Fitting a nanobody to a thioredoxin

An exposed protein strand poses a mixed chemical problem. Its backbone offers hydrogen bonds, while its side chains may be greasy at one position and charged at the next. This site, on a thioredoxin from a Dehalococcoidia bacterium, sets leucines between arginines, with helices nearby. Nothing here is measured: both structures and binding outcomes are computed predictions.

The target: MEQGFQERSQASESVTYDLTLPEGQAAGGVTRVLTRNGKKLEVKVPDEIRSGQTLRLRNALKLTDGRDGDILVRVRIGDGSEGAVEAVTDSTFEAQVLKAPLPVLVDFWAPWCGPCRTLSPVVERLATVYGARVRFCKLNVDENPLASRKYQVMSVPTILLFKHGQIAGMSVGAVSEGELRTRIESVLSGK

The starting nanobody: QVQLQESGGGLVQPGGSLRLSCTASESIFRKPAMGWYRQISGKERELVARIRSGSGSTDYSDSVKGRFTITRDNTKNTVYLQMNSLKRGDTAVYYCNADLGGGEYDIDIWGQGTQVTVSS

A model of the two together, with the target as the first chain:
Amino acid sequence: MEQGFQERSQASESVTYDLTLPEGQAAGGVTRVLTRNGKKLEVKVPDEIRSGQTLRLRNALKLTDGRDGDILVRVRIGDGSEGAVEAVTDSTFEAQVLKAPLPVLVDFWAPWCGPCRTLSPVVERLATVYGARVRFCKLNVDENPLASRKYQVMSVPTILLFKHGQIAGMSVGAVSEGELRTRIESVLSGK
Amino acid sequence: QVQLQESGGGLVQPGGSLRLSCTASESIFRKPAMGWYRQISGKERELVARIRSGSGSTDYSDSVKGRFTITRDNTKNTVYLQMNSLKRGDTAVYYCNADLGGGEYDIDIWGQGTQVTVSS
């Protein structure tokens, strides 16, 4: 067992891990052991850490040239379903989107859509960041024509943001992560 | 209780202002320092501003001096970043940061981030 760590990236002076903790384990704090290059490092996760927060362990990384770097640990809470992008269909749209207690971001996509493949990893990253405050869904327009017609989704990818069952934001095309973050923050602030 | 929660991001015109807020748990708020980092797309996170719990002394990056002000409200366990005279180059994800102090390794923690976009 890897203690819940998964390496995600390595930069010249840092390495980033995702750490997944079961819901409830973080309430009293937890120590997890990261093994890297045969060396064990205790990572003390603070009490009440929230999903999407990042710990930085400064100077904890020994680079091959002898310099010190940082280890970054991005924390996820739960079994992985929080912060996941859920499939939604025409038959589940009302329950999953319109009646949801949280704002909902819906990614309208199709298998033939190249730009959708560029946007998908962006949406997945944002789901890990905002998953406690926004529900993230995807809808295949080929298989679910009713929702796309109802909301006049004429091209893919298209992002619709819903709040209290009403459209609160829209983005057409494969937009940047920064642009999507801006839209999400606007919906969360209620402007 | 939320350990670090950012809010206040959004879209603003060049020359405009925004105030970011970060509410921390009492235990985190008492740690040596809190502050803000930002990540401009394609770059590493960089310090924007820091305020120390005891002395109240502040540090600012050169790129924001004179435009941004960090303050703390001990009654609300909240740190604010007042951002004035915003430029397109200030567009970034802004992360609340808390310095948790040292043990075997110095540890700090970032929140989830809030997007600031400066565009006309």
């Amino acid at each position: 067992m890897e203690q819940g760590f998964q390496e995600r990236s390595q930069a010249s002076e840092s390495v980033t891990y995702d750490l997944t903790l079961p819901e409830g384990q973080a309430a009293g704090g937890v120590t997890r052991v990261l093994t890297r290059n045969g060396k064990k490092l205790e990572v003390k996760v603070p009490d009440e850490i929230r999903s999407g927060q990042t710990l930085r362990l400064r100077n904890a990384l020994k680079l091959t040239d002898g310099r010190d770097g940082d280890i970054l640990v991005r924390v996820r809470i739960g079994d992985g379903s929080e912060g996941a992008v859920e499939a939604v269909t025409d038959s589940t749209f009302e329950a999953q989107v319109l009646k949801a207690p949280l704002p909902v971001l819906v990614d309208f996509w199709a298998p033939w859509c190249g730009p959708c493949r560029t946007l998908s990893p962006v949406v997945e990253r944002l789901a890990t960041v905002y998953g406690a405050r926004v529900r993230f869904c995807k809808l295949n327009v080929d298989e679910n024509p009713l929702a796309s017609r109802k909301y006049q989704v004429m091209s893919v990818p298209t992002i619709l943001l819903f709040k209290h069952g009403q459209i609160a934001g829209m983005s057409v095309g494969a937009v940047s992560e920064g642009e999507l973050r801006t839209r999400i923050e606007s919906v969360l602030s209620g402007k | 209780q939320v350990q670090l929660q950012e809010s206040g991001g959004g879209l603003v015109q060049p020359g405009g202002s925004l105030r970011l807020s970060c509410t921390a748990s009492e235990s985190i708020f008492r740690k040596p320092a809190m502050g803000w980092y930002r990540q401009i797309s394609g770059k590493e996170r960089e310090l924007v501003a820091r305020i120390r719990s005891g002395s109240g002394s502040t540090d600012y990056s050169d790129s924001v001096k004179g435009r941004f002000t960090i303050t703390r409200d001990n009654t609300k366990n909240t740190v604010y970043l007042q951002m004035n005279s915003l430029k397109r180059g200030d567009t970034a994800v802004y992360y609340c940061n808390a310095d948790l102090g040292g043990g075997e390794y110095d540890i700090d923690i970032w929140g989830q981030g809030t997007q600031v976009t400066v565009s006309s």

Residues are numbered sequentially along each chain, without an antibody numbering scheme. At the start, the binder's Asp106, Asp108 and Trp110 pair backbone to backbone with the target's Arg58, Arg56 and Thr54, respectively. The first two belong to CDR3, the third variable loop, and Trp110 to the framework. Other framework residues reach the target's helices.

Round 1 tries P32K/D106E/I107Q, and the variant is predicted to engage the target about as strongly as the starting design. In CDR3, Glu106 keeps its backbone bond and adds a salt bridge to the target's Arg58, while Gln107 reaches the target's Lys44 and Leu57. Lys32, in CDR1, makes no lasting contact. The binder's Trp110 loses some packing, perhaps offsetting the gains. The edits are dropped.

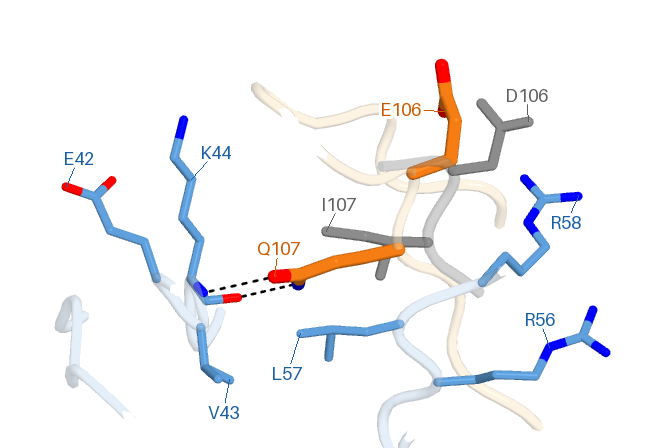
I107Q and D106E near the target's Lys44, Arg56, Leu57 and Arg58, with old side chains gray, new ones orange and target residues blue. The close-ups each come from a single predicted structure, whose polar contacts are dashed; the text counts only contacts that most of the models share.

Round 2 tries D106G, and predicted affinity stays about level. Glycine gives up aspartate's packing against the target's Arg58 but keeps the backbone bond, and the binder's Asp108 gains a salt bridge to that arginine. The side chain at 106 looks dispensable, but the starting design stays.

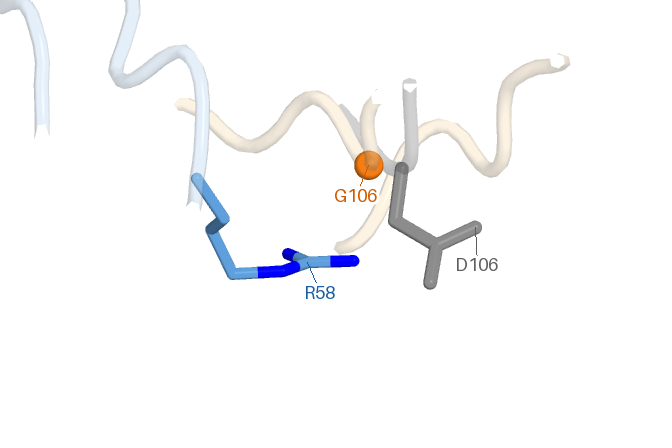
D106G beside the target's Arg58.

Round 3 tries I109L, and this binder is predicted to outbind the starting design by a wide margin. In CDR3, isoleucine rests against the target's Ile49 and Leu55, whereas leucine keeps only Leu55. The binder's Gln5 gains a hydrogen bond to the target's Arg50. Leucine branches farther from the backbone and may sit more comfortably, but the contacts hardly explain so large a gain. This becomes the best design so far.

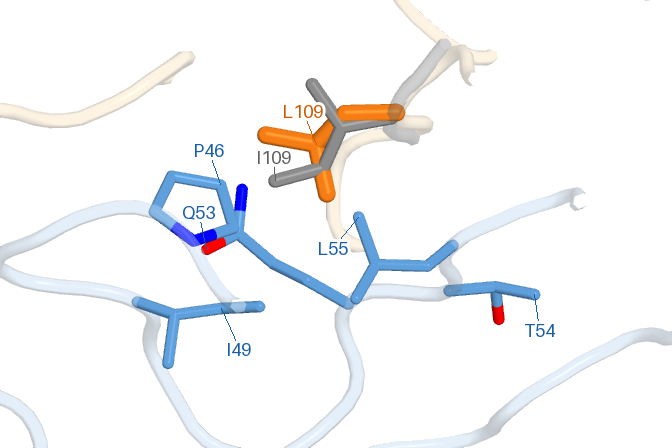
I109L among the target's Pro46, Ile49 and Leu55.

Round 4 tries K31A/D106E/L109I, and computed binding falls steeply. No reliable complex emerges, so there are no new contacts to inspect. The binder's Lys31, in CDR1, has no stable contact to lose, and Glu106 was tolerated in round 1. Undoing Leu109 is a plausible cause, though it is not isolated here. The edits are discarded.

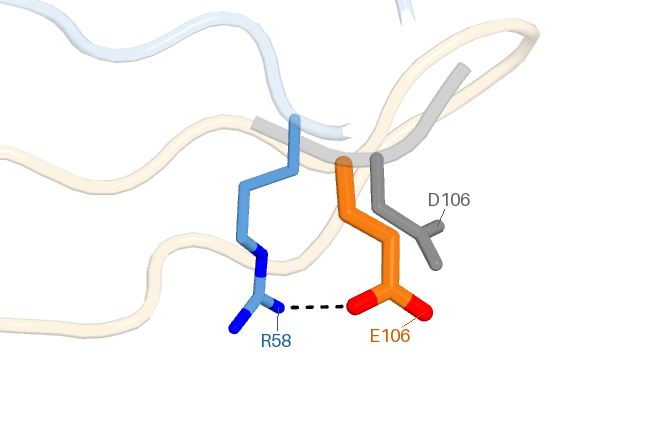
D106E next to the target's Arg58.

Round 5 tries E104Y, which is predicted to impair binding severely. The binder's Glu104, in CDR3, has no regular partner on the target, yet with tyrosine there the complex cannot be placed with confidence. Lost contacts cannot explain this, though a bulky ring might disturb the loop's shape. Glutamate stays.

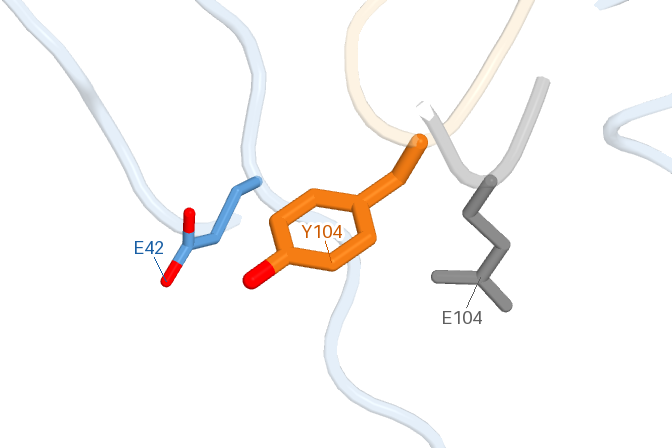
E104Y near the target's Glu42.

Round 6 tries R52S/D108E/L109I, and the calculations indicate that it strongly disfavors complex formation. The binder's Asp108 normally holds the target's Arg56 through backbone bonding, packing and a salt bridge. Glutamate keeps the charge but adds length, which may spoil that fit. With Leu109 also reverted, the noncontacting CDR2 residue Arg52 replaced, and no dependable pose, the cause stays open. Nothing is kept.

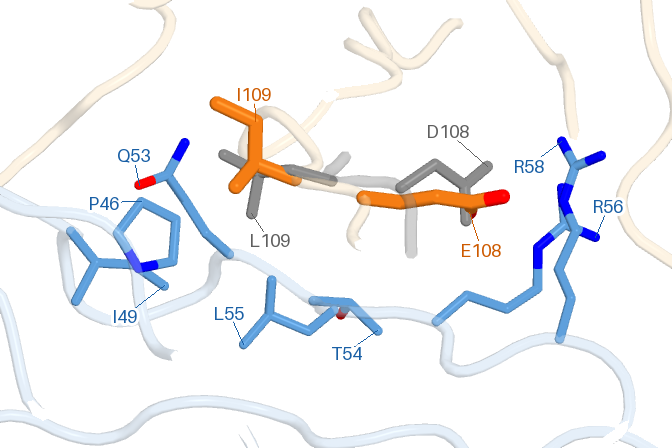
An overlay showing D108E and L109I with the target's Ile49, Leu55, Arg56 and Arg58.

Round 7 tries I107L, and the variant is predicted to engage the target less strongly than the best design so far. The binder's Ile107 only grazes the target's Leu55 and Arg56, while leucine settles against Leu55 and Leu57. That looks like a good hydrophobic match, but the binder's Gln5 loses its bond to the target's Arg50. Extra local packing may come at a cost elsewhere, and isoleucine stays.

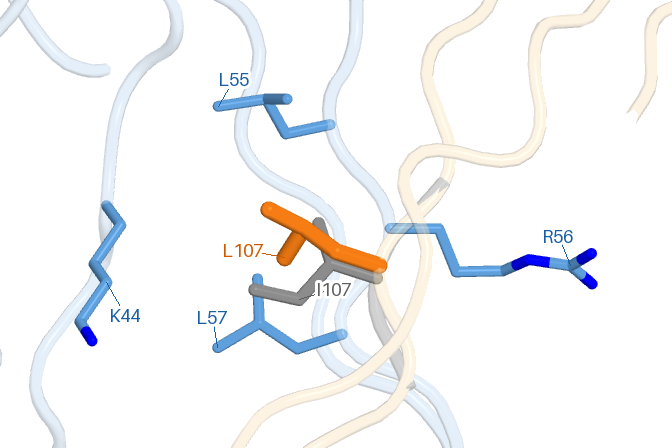
I107L beside the target's Leu55, Arg56 and Leu57.

Round 8 tries Y105K, and predicted affinity is essentially unchanged. The binder's Tyr105, in CDR3, lies against the target's Leu41, Leu57 and Ala60 and hydrogen bonds to the backbone of Glu42. Lysine keeps none of this, which suggests the ring contributes less than its contacts imply. The edit is not adopted.

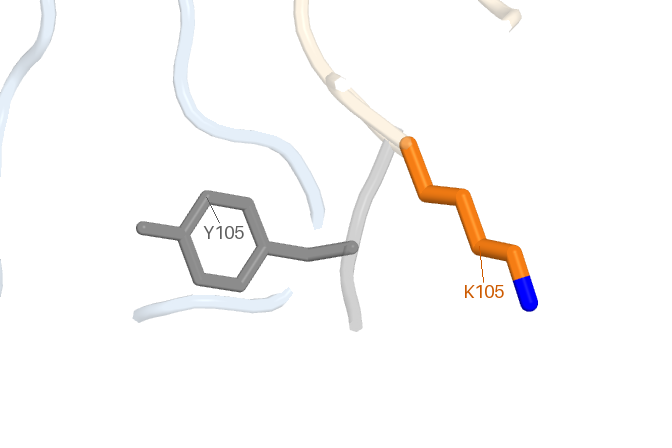
An overlay showing Y105K, with no target residue close enough to draw.

Round 9 tries I28V/Y105L/D108A, and this binder is predicted to fall far short of the best design so far. No credible pose results. The binder's Ile28, in CDR1, only brushes the target's Pro46, and Tyr105 has already proved replaceable by lysine. Suspicion falls on Ala108, which cannot form a salt bridge with the target's Arg56. All are rejected.

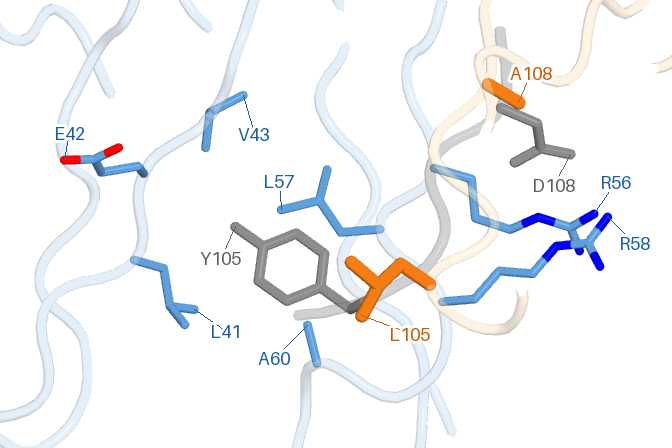
An overlay showing Y105L and D108A with the target's Leu41, Arg56, Leu57 and Arg58.

Round 10 tries D108Y, and computed binding drops sharply, leaving no trustworthy pose. This edit isolates the binder's position 108. A large neutral ring replaces the compact carboxylate facing the target's Arg56, so lost charge, added bulk or both could be responsible. Aspartate stays.

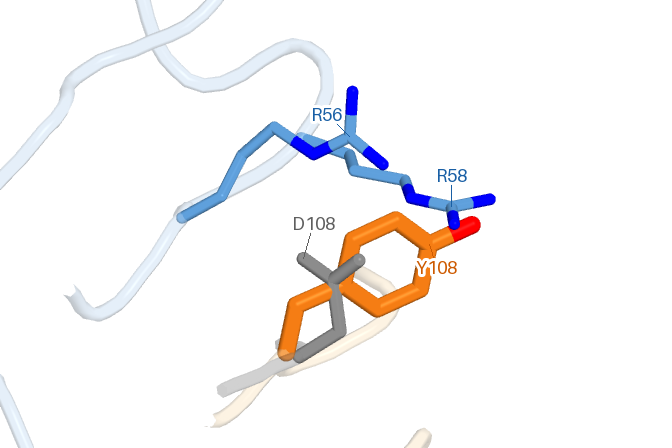
An overlay showing D108Y with the target's Arg56 and Arg58.

Round 11 tries Y105L/I107V/D108H, which is predicted to weaken binding greatly. The complex is too uncertain to read. Histidine cannot offer the target's Arg56 a negative charge, consistent with round 10, although the smaller side chains at binder positions 105 and 107 may also contribute. The set is discarded.

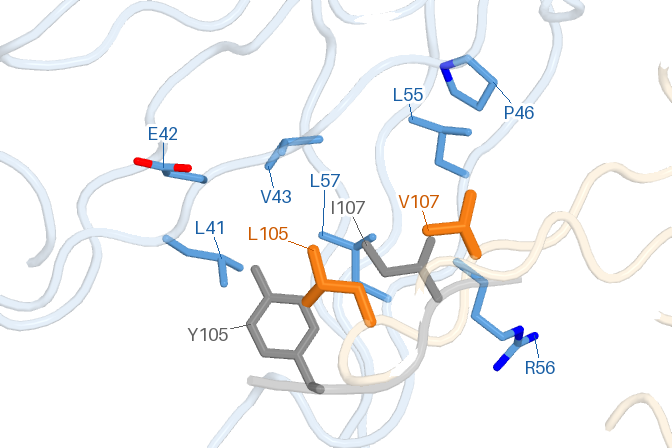
Y105L and I107V near the target's Leu41, Leu55, Arg56 and Leu57.

Round 12 tries I28N/I107W/L109N, and the calculations weigh heavily against complex formation. Asparagine puts a polar amide where the binder's Leu109 meets the target's greasy Leu55, while tryptophan adds bulk at the lightly touching position 107. Either could hurt, as could Asn28, and no convincing pose separates them. None is carried forward.

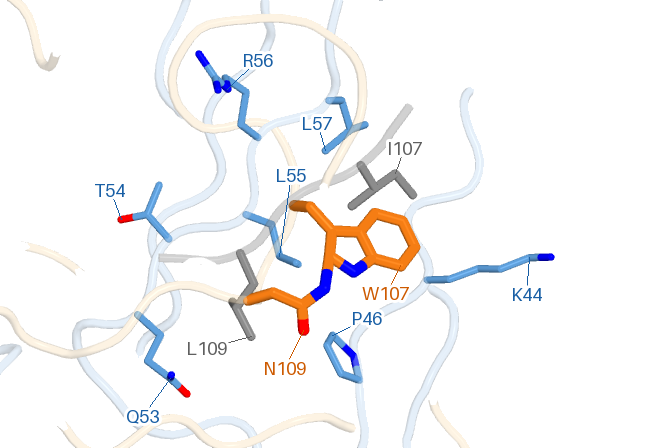
An overlay showing I107W and L109N with the target's Pro46, Leu55, Arg56 and Leu57.

Round 13 tries S27E/E104G/Y105K, and the variant is predicted to engage the target more strongly than the best design so far. The edited residues offer little explanation. Gly104 and Lys105 make no persistent contact, and Glu27, in CDR1, brings a like charge near the target's Asp47. The gains lie in the binder's framework, where Gln3 and Trp110 hydrogen bond to the target's Gln53, and Arg45 to its Thr54. The binder may be seating itself differently. All three edits are kept, with no single one earning the credit.

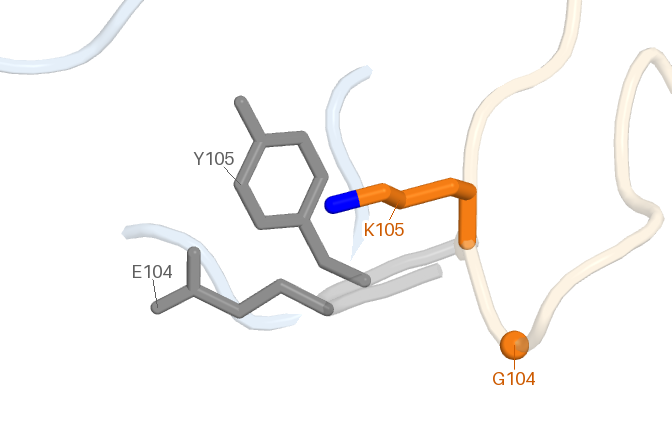
An overlay showing Y105K and E104G, with no target residue close enough to draw.

Round 14 tries D106G, and predicted affinity rises. As in round 2, the side chain's packing goes and the backbone bond to the target's Arg58 remains. This time the backbones of the binder's Gly101 and Gly103 also bond to Arg58, and Gly104 bonds to the target's Asn59. The loop, now richer in glycine, may fold more closely around the arginine, which would explain why the same edit was neutral earlier. It is carried forward.

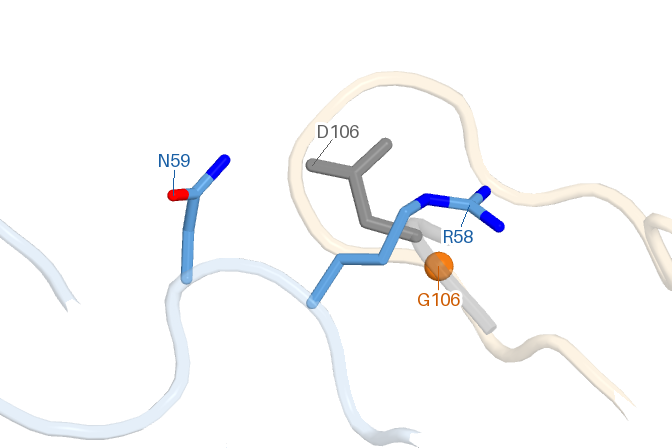
D106G beside the target's Arg58 and Asn59.

Round 15 tries D99N/G104P/G106L, and this binder is predicted to underperform the best design so far by a long way. No reliable pose remains. In CDR3, Asn99 removes the charge behind a salt bridge to the target's Arg58. Proline and leucine restrict the backbone where glycines bond to the target's Asn59 and Arg58. Any of these could unsettle the loop, and all are dropped.

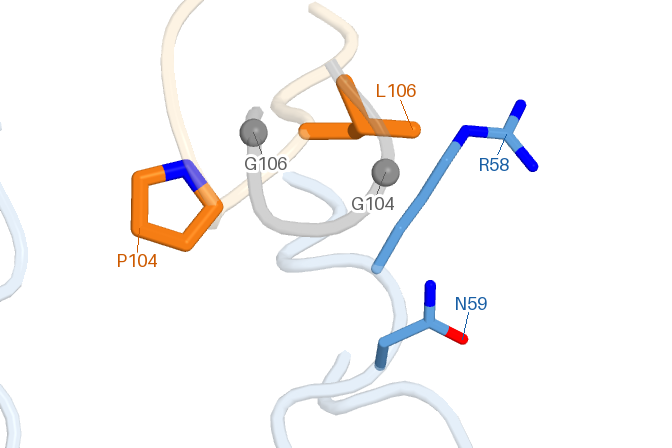
G106L and G104P near the target's Arg58 and Asn59.

Round 16 tries G104T/I107Y/L109I, and computed binding barely moves. Thr104 preserves the backbone bond to the target's Asn59. Tyr107 keeps isoleucine's contacts with the target's Leu57 and Arg58 and extends to Glu42, Lys44 and Leu55, while Ile109 regains the target's Ile49. Framework contacts with the target's Glu48 and Arg56 thin out. The added contacts might offset the loss of Leu109, or leucine may matter less in this loop. The edits are not adopted.

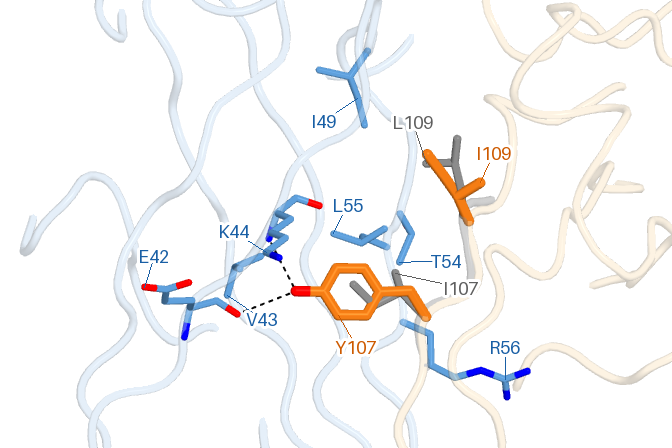
I107Y and L109I among the target's Glu42, Lys44, Ile49 and Leu55.

The best design overall comes from round 14 and carries S27E/E104G/Y105K/D106G/I109L. It is predicted to bind far better than the start, with moderate confidence in the modelled interface.

Its sequence: QVQLQESGGGLVQPGGSLRLSCTASEEIFRKPAMGWYRQISGKERELVARIRSGSGSTDYSDSVKGRFTITRDNTKNTVYLQMNSLKRGDTAVYYCNADLGGGGKGIDLWGQGTQVTVSS

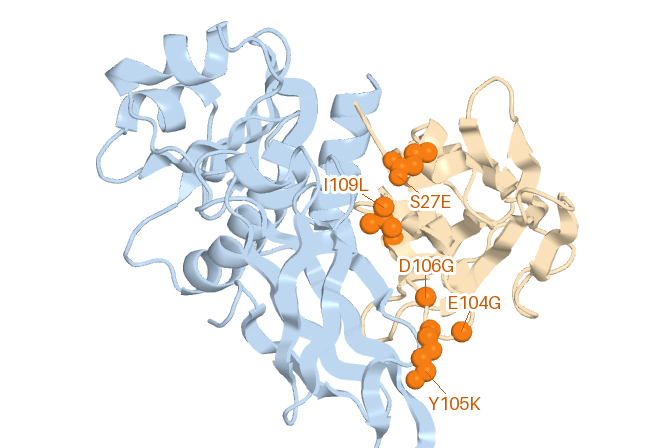
The whole final complex, with the target pale blue, the binder pale orange and side chains that differ from the start as orange spheres.

The predictions favor a binder that pairs its backbone with the target from Thr54 to Arg58. They favor aspartate at binder position 108, which in the final design forms salt bridges with both Arg56 and Arg58, and a hydrophobic side chain at 109, preferably leucine, against the target's Leu55. Glycine at 106 helps once the neighboring loop is remodelled, and position 105 needs no ring. The binder's Asp99 also meets Arg58, while its Trp110 and framework contacts with the target's Arg50, Arg181 and Thr182 complete the interface, though none of these is tested alone.

The predictions argue against replacing Asp108, putting tyrosine at 104 or swapping Ile107 for leucine. A polar residue at 109 and proline at 104 are also suspect, though both appear only alongside other edits. Extra side-chain contacts alone are a poor guide to predicted binding at this site.